# Fitting a helical minibinder to RsfS

How does a small helical protein cover an oily patch bordered by acids and exposed backbone? That is the problem at this site on ribosomal silencing factor RsfS from Thermotogota, where aromatic and aliphatic side chains lie beside polar groups that are costly to bury without a partner. All structures and outcomes here are computed, with each effect scored on a predicted interface and none confirmed by experiment.

Target sequence: MRDVLEELRLLLKLMREKEAIDPVVLDMRKTPLPTDYFVIVTANSQIHMGALRDAIVEFFESNGHPLIYFDKGTNYDWLLIDAGDIVVHVFTQRGREFYDLEGLWETTAVRLD

Starting 76-residue binder: MMSEKELLDAARHEAIYLYAKMVMGEIDEEEAERELERAFRELAAGQPPETVERLRALYERLKEFIREVAELLARR

Co-folded model of the target and the binder:
Amino acid sequence: MRDVLEELRLLLKLMREKEAIDPVVLDMRKTPLPTDYFVIVTANSQIHMGALRDAIVEFFESNGHPLIYFDKGTNYDWLLIDAGDIVVHVFTQRGREFYDLEGLWETTAVRLD
Amino acid sequence: MMSEKELLDAARHEAIYLYAKMVMGEIDEEEAERELERAFRELAAGQPPETVERLRALYERLKEFIREVAELLARR
Repeated sequence: MRDVLEELRLLLKLMREKEAIDPVVLDMRKTPLPTDYFVIVTANSQIHMGALRDAIVEFFESNGHPLIYFDKGTNYDWLLIDAGDIVVHVFTQRGREFYDLEGLWETTAVRLD
Repeated sequence: MMSEKELLDAARHEAIYLYAKMVMGEIDEEEAERELERAFRELAAGQPPETVERLRALYERLKEFIREVAELLARR
């Protein structure tokens, strides 16, 4: 039986192994967003961003969790991976600070530890 | 042929993508609502009435989401 919190834990472990910076999980279920969780991480370069995206895509595919969409480019400050009930945002440090999704949702989203 | 789940997932993804474009400043609320309506019409075309009803209910919630995003962005 699939446990979303266990899946998130395994995803966070993978991202840590791939040296993702400052991973954050937000519970979005009380927001109007059409998803349950955001995962937000920072990559140290655009090359690292692409590597994280590829590892995350492989994680979901190998875990039997079909993806709806993922960004394939590496020239952006923001990559989006939509797994349905989980949306992963991979930013450069500049992109994370500029777009500030954590601040945008701070009054309605719940940060998970 | 898309299942009902796949249709609902496509609609939810469209809203997520439009949200990202709004955050990037590439489109405004009015443009996002037009794109969302177009997506709804395309997904609902030829579907059974029960499926159209579920897509419409989702579409109404997604419009509300777009408006709330626009309000949040305006307060920045």

The binder meets RsfS with helices 1 and 3. Each trial edits the incumbent, the best design so far, and is judged against it.

## The two contact helices

What do Ala20Met and Met24Lys in helix 1 do together with Leu72Lys in helix 3?

Result: Predicted binding is improved, and this becomes the incumbent. Met20 keeps alanine's contact with target Trp78 and also reaches Leu80. Lys24 lies against target Trp78 and Tyr99, as methionine did. Lys72 retains the packing on target Leu104 and Trp105 and adds hydrogen bonds to Thr107 and Thr108. Lysine's hydrocarbon stem and charged tip suit such borders, but no single edit can be credited.

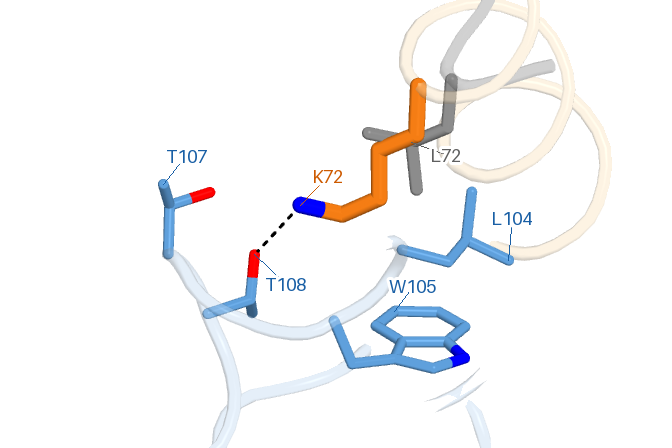
Leu72Lys, with the old side chain gray, the new one orange, and target Leu104, Trp105, Thr107 and Thr108 blue. Only one of the repeated predictions is pictured each time, with dashes for its possible hydrogen bonds; the text goes by what most predictions agree on, which may be fewer bonds.

What about two amides, Asp9Asn in helix 1 and Lys72Asn?

Result: Predicted binding is essentially unchanged, so the incumbent stays. Position 9 touches target Ile68 either way. Asn72 gives up target Trp105 and both threonines, but stays against Leu104 and hydrogen-bonds to its backbone, which may compensate.

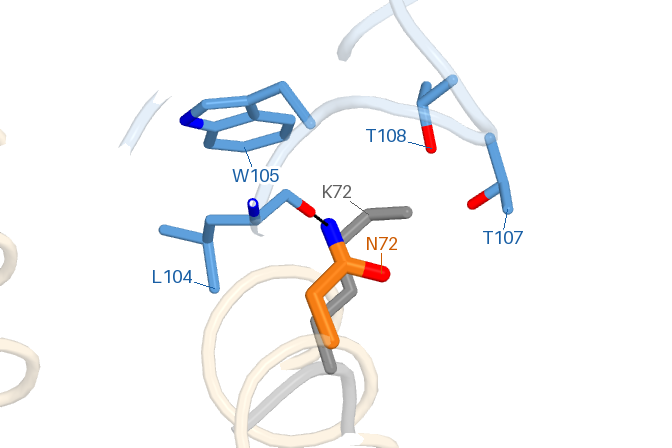
Lys72Asn beside target Leu104, Trp105, Thr107 and Thr108.

How does Arg12Tyr in helix 1 fare with Phe65Leu in helix 3?

Result: The pair is far inferior by the score. Tyr12 still touches target Pro34 but loses arginine's salt bridge to Asp82 and its contact with Gly84. Leu65 keeps target Pro32 and Leu33 but no longer reaches Trp105. Either edit could be responsible.

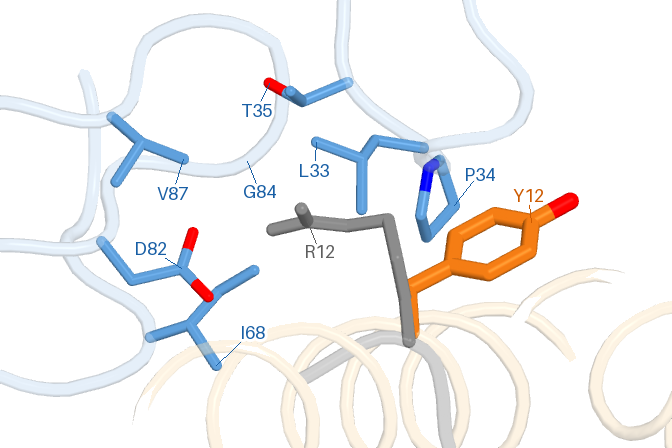
Arg12Tyr near target Pro34, Asp82 and Gly84.

## Helix 3 and the surface around target Trp105

What does Phe65Ile do alone?

Result: Predicted binding is greatly reduced. Phenylalanine spans from the target's Pro32 and Leu33 loop to Trp105, whereas isoleucine touches only the loop. Binder Arg12 also loses its salt bridge. As with leucine, the shorter side chain seems unable to bridge a gap that a ring can cross.

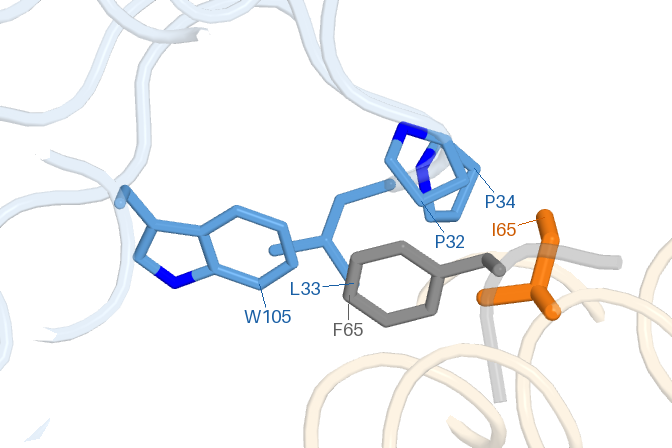
Phe65Ile among target Pro32, Leu33, Pro34 and Trp105.

How does the far end of helix 3 respond to Lys72Ile?

Result: This variant is inferior by the score. Ile72 still rests on target Leu104 and Trp105 but cannot hydrogen-bond to the threonines. Farther away, binder Arg12 loses its salt bridge, and binder Leu58 and Glu64 leave target Pro34 and Pro32. The branched side chain may shift how the binder sits.

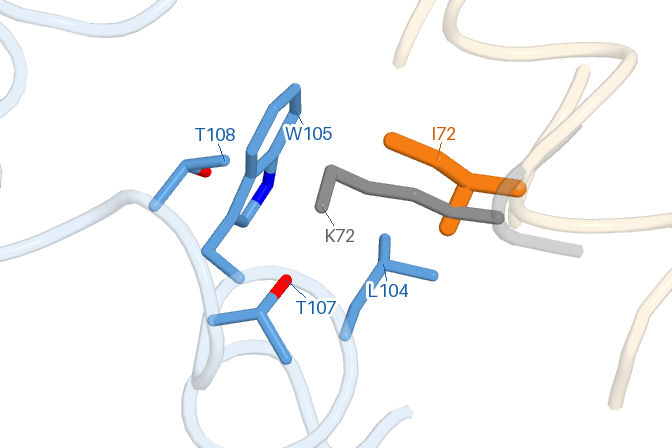
Lys72Ile facing target Leu104, Trp105, Thr107 and Thr108.

And if Lys72Ala trims that side chain to a methyl group?

Result: Predicted binding holds about level, and Lys72 stays. Alanine touches only target Leu104, so lysine's hydrogen bonds appear dispensable. Isoleucine's penalty therefore more likely comes from its shape than from its lack of charge.

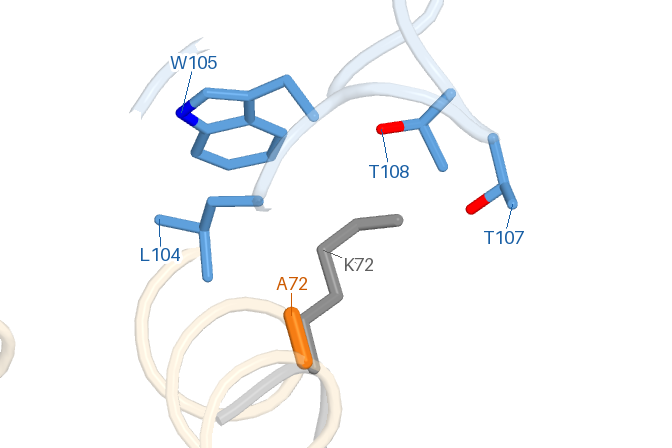
Lys72Ala with target Leu104, Trp105, Thr107 and Thr108.

What follows from combining Arg12Ser with Leu73Asp in helix 3 and Arg76Phe at the binder's tail?

Result: Predicted binding is sharply reduced, and the binder cannot be placed reliably. In the incumbent, Arg12 pairs with target Asp82, Leu73 covers target Leu104, and Arg76 hydrogen-bonds to the target backbone at Tyr99 and Asp100. A carboxylate is a poor neighbour for leucine, and a phenyl ring cannot donate those bonds, but the effects cannot be separated.

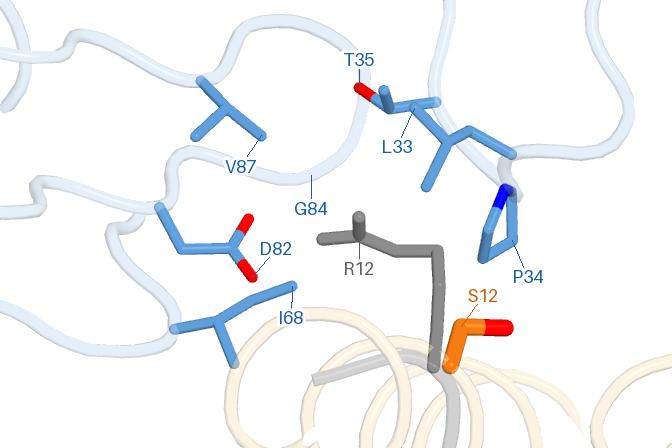
Arg12Ser near target Pro34, Asp82 and Gly84.

## The margin of helix 1, and helix 2

Does Tyr17Gln in helix 1 make a difference?

Result: The variant is superior by the score, and Gln17 is carried forward. Tyrosine had no consistent contact with the target, and glutamine only grazes target Tyr69 and Leu80. The gain belongs to this edit, though such faint contacts do not explain it.

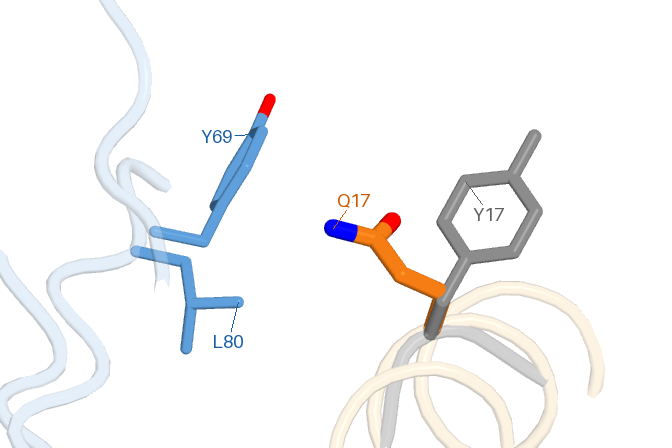
Tyr17Gln beside target Tyr69 and Leu80.

What about Phe40Val in helix 2?

Result: Predicted binding is much the same, and Phe40 remains. Neither side chain makes lasting contact with RsfS, which fits the lack of effect.

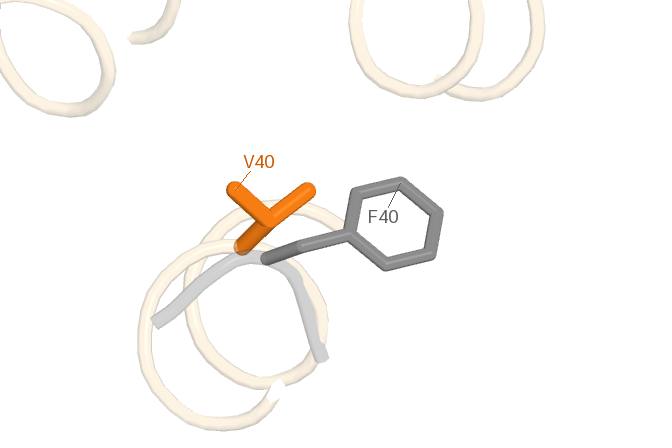
Phe40Val, with no target residue near enough to draw.

## Helix 1 and its partners across the binding face

How do Arg12Asn, Met20Trp and Lys72His fare together?

Result: The combination is far inferior by the score and yields no trustworthy pose. It replaces the binder's partners for target Asp82, for Trp78 and Leu80, and for Leu104 and Trp105. A bulky tryptophan might crowd the space that methionine occupied, but there are no new contacts to check that against.

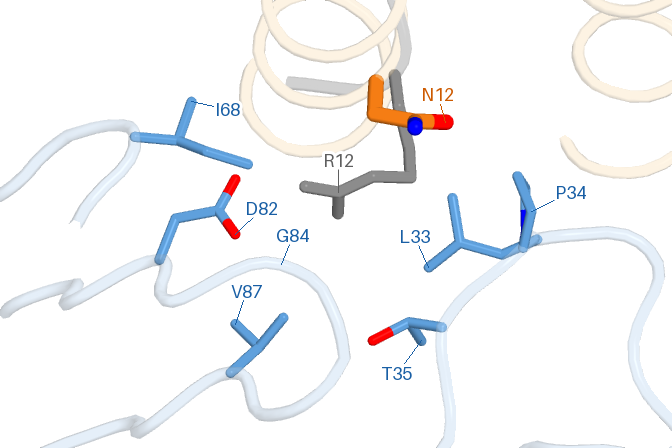
Arg12Asn, with the variant overlaid on the incumbent's pose, near target Pro34, Asp82 and Gly84.

What happens when Ile16Met in helix 1 accompanies Phe65Asn?

Result: Predicted binding is reduced. Met16 keeps target Leu80 and trades Leu33 for Pro34, Thr35 and Phe38. Asn65 hydrogen-bonds to the backbone of target Pro32 but loses Leu33 and Trp105. The missing ring plausibly outweighs anything that methionine's wider reach adds.

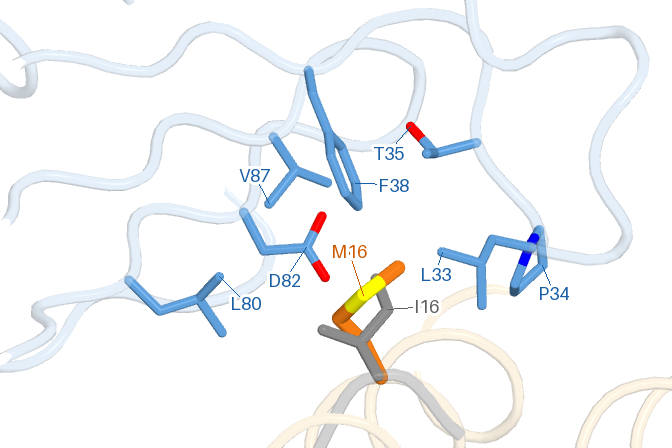
Ile16Met among target Leu33, Pro34, Thr35, Phe38 and Leu80.

What do Arg12Thr and Tyr19Met, both in helix 1, bring?

Result: Predicted binding is improved, and both edits enter the incumbent. Thr12 gives up target Asp82 and Gly84 and sits against Leu33 and Pro34. Met19 loses tyrosine's hydrogen bond to target Trp105, but still touches that residue and Phe38 while adding Trp78 and Leu101. Its flexible, nonpolar chain may fit this hydrophobic cluster better, though neither edit is tested alone.

Polar contacts rearrange too. Binder Glu68 and Lys72 leave the target's threonines to hydrogen-bond with Trp105 and the Leu104 backbone, respectively, and binder Arg76 gains a salt bridge to target Asp100.

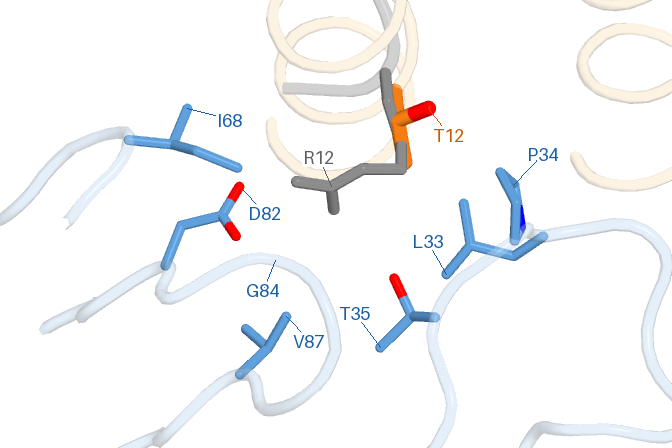
Arg12Thr near target Leu33, Pro34, Asp82 and Gly84.

What is the effect of Asp9Val, Met20Phe and Phe65Ile?

Result: Predicted binding is greatly reduced, with no dependable placement of the binder. The replaced residues touched target Ile68, the Trp78 and Leu80 pair, and the span from Pro32 to Trp105. Phe65Ile is a likely contributor, given its earlier cost alone, but the others may add to the loss.

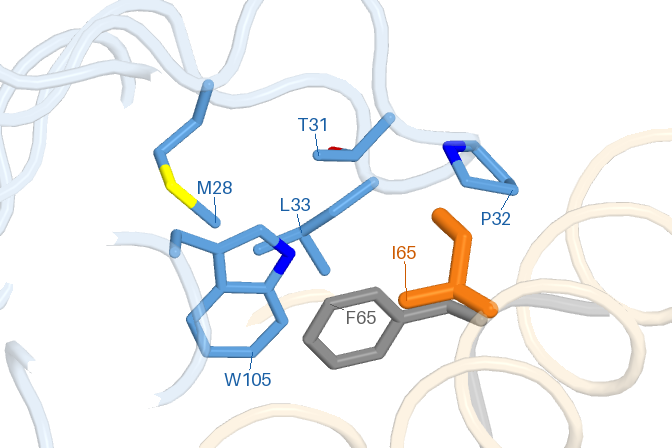
Phe65Ile, with the variant overlaid on the incumbent's pose, near target Pro32, Leu33 and Trp105.

## Around the target's Trp78 and Trp105

How does the binder take two arginines, Lys24Arg in helix 1 and Glu68Arg in helix 3?

Result: By the score it is far inferior, and it docks differently. Position 24 moves from target Trp78 and Tyr99 to Ile68 and a salt bridge with Asp82. Position 68, its charge reversed, leaves target Trp105 for Phe98 and Tyr99. These new contacts apparently do not make up for the original arrangement.

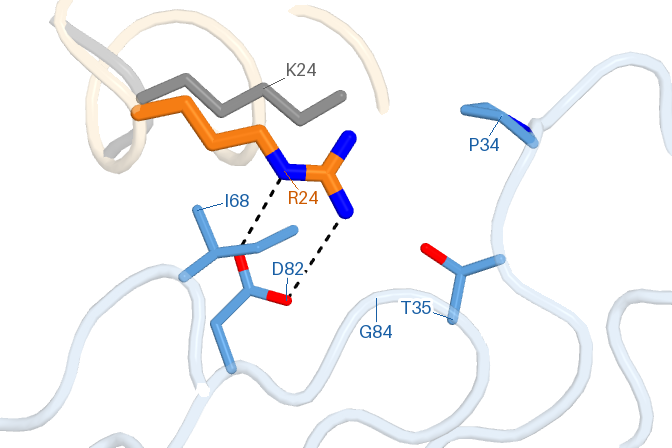
Lys24Arg, with the old binder overlaid on the new pose, near target Ile68 and Asp82.

What if Met20Ala restores the starting residue?

Result: Predicted binding is about unchanged, and Met20 is kept. Alanine retains target Trp78 and loses Leu80, while binder Ile16 picks up target Val87. Methionine's extra reach seems to matter little in this background.

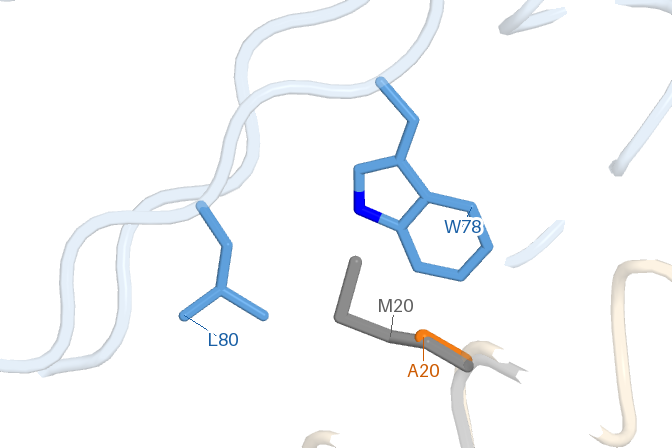
Met20Ala beside target Trp78 and Leu80.

How does a larger ring, Phe65Trp, compare?

Result: The two are comparable by the score, so Phe65 stays. Tryptophan preserves the contacts with target Pro32, Leu33 and Trp105 and adds Phe38, while binder Met19 loses Trp105. It is the only replacement tried here that still reaches Trp105, which supports the idea that the span matters.

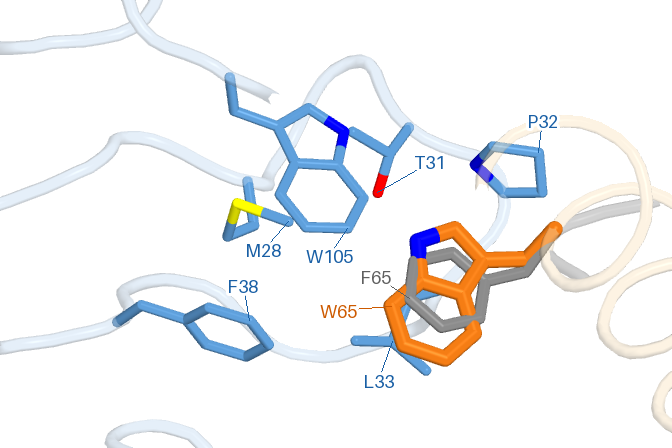
Phe65Trp among target Pro32, Leu33, Phe38 and Trp105.

## The whole interface

The best design carries Arg12Thr, Tyr17Gln, Tyr19Met, Ala20Met, Met24Lys and Leu72Lys. It is far superior to the start by the score, and its interface is predicted with confidence.

Final sequence: MMSEKELLDAATHEAIQLMMKMVKGEIDEEEAERELERAFRELAAGQPPETVERLRALYERLKEFIREVAEKLARR

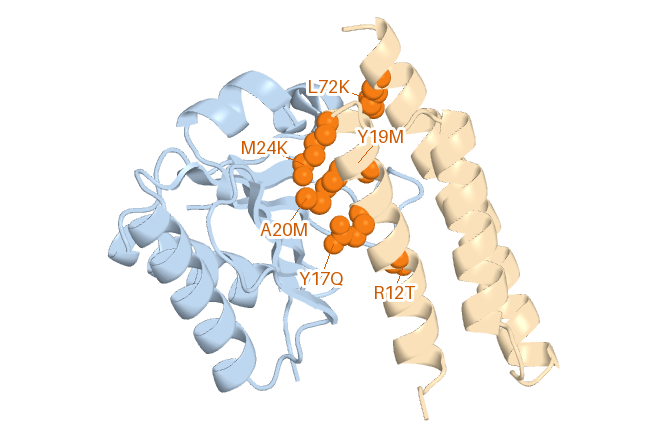
The final complex, with the target pale blue, the binder pale orange, and side chains that differ from the start as orange spheres.

The predictions favor nonpolar cover for the middle of this site. The clearest preference is an aromatic ring at binder position 65, phenylalanine or tryptophan, linking target Pro32 and Leu33 to Trp105. On helix 1, Ile16, Met19 and Val23 cover the target's hydrophobic surface, with Met19 favored in company with Thr12. Position 20 accepts alanine or methionine, and glutamine is preferred to tyrosine at 17.

At the edges, the favored design pairs binder His13 with target Asp82 and binder Arg76 with target Asp100, although neither is tested alone. Position 72 tolerates lysine, alanine or asparagine.

The predictions argue against smaller, nonaromatic residues at binder position 65 and isoleucine at 72. They also suggest caution with large rings at 20, arginines at 24 and 68, and aspartate at 73 alongside phenylalanine at 76, though that evidence comes only from combined edits.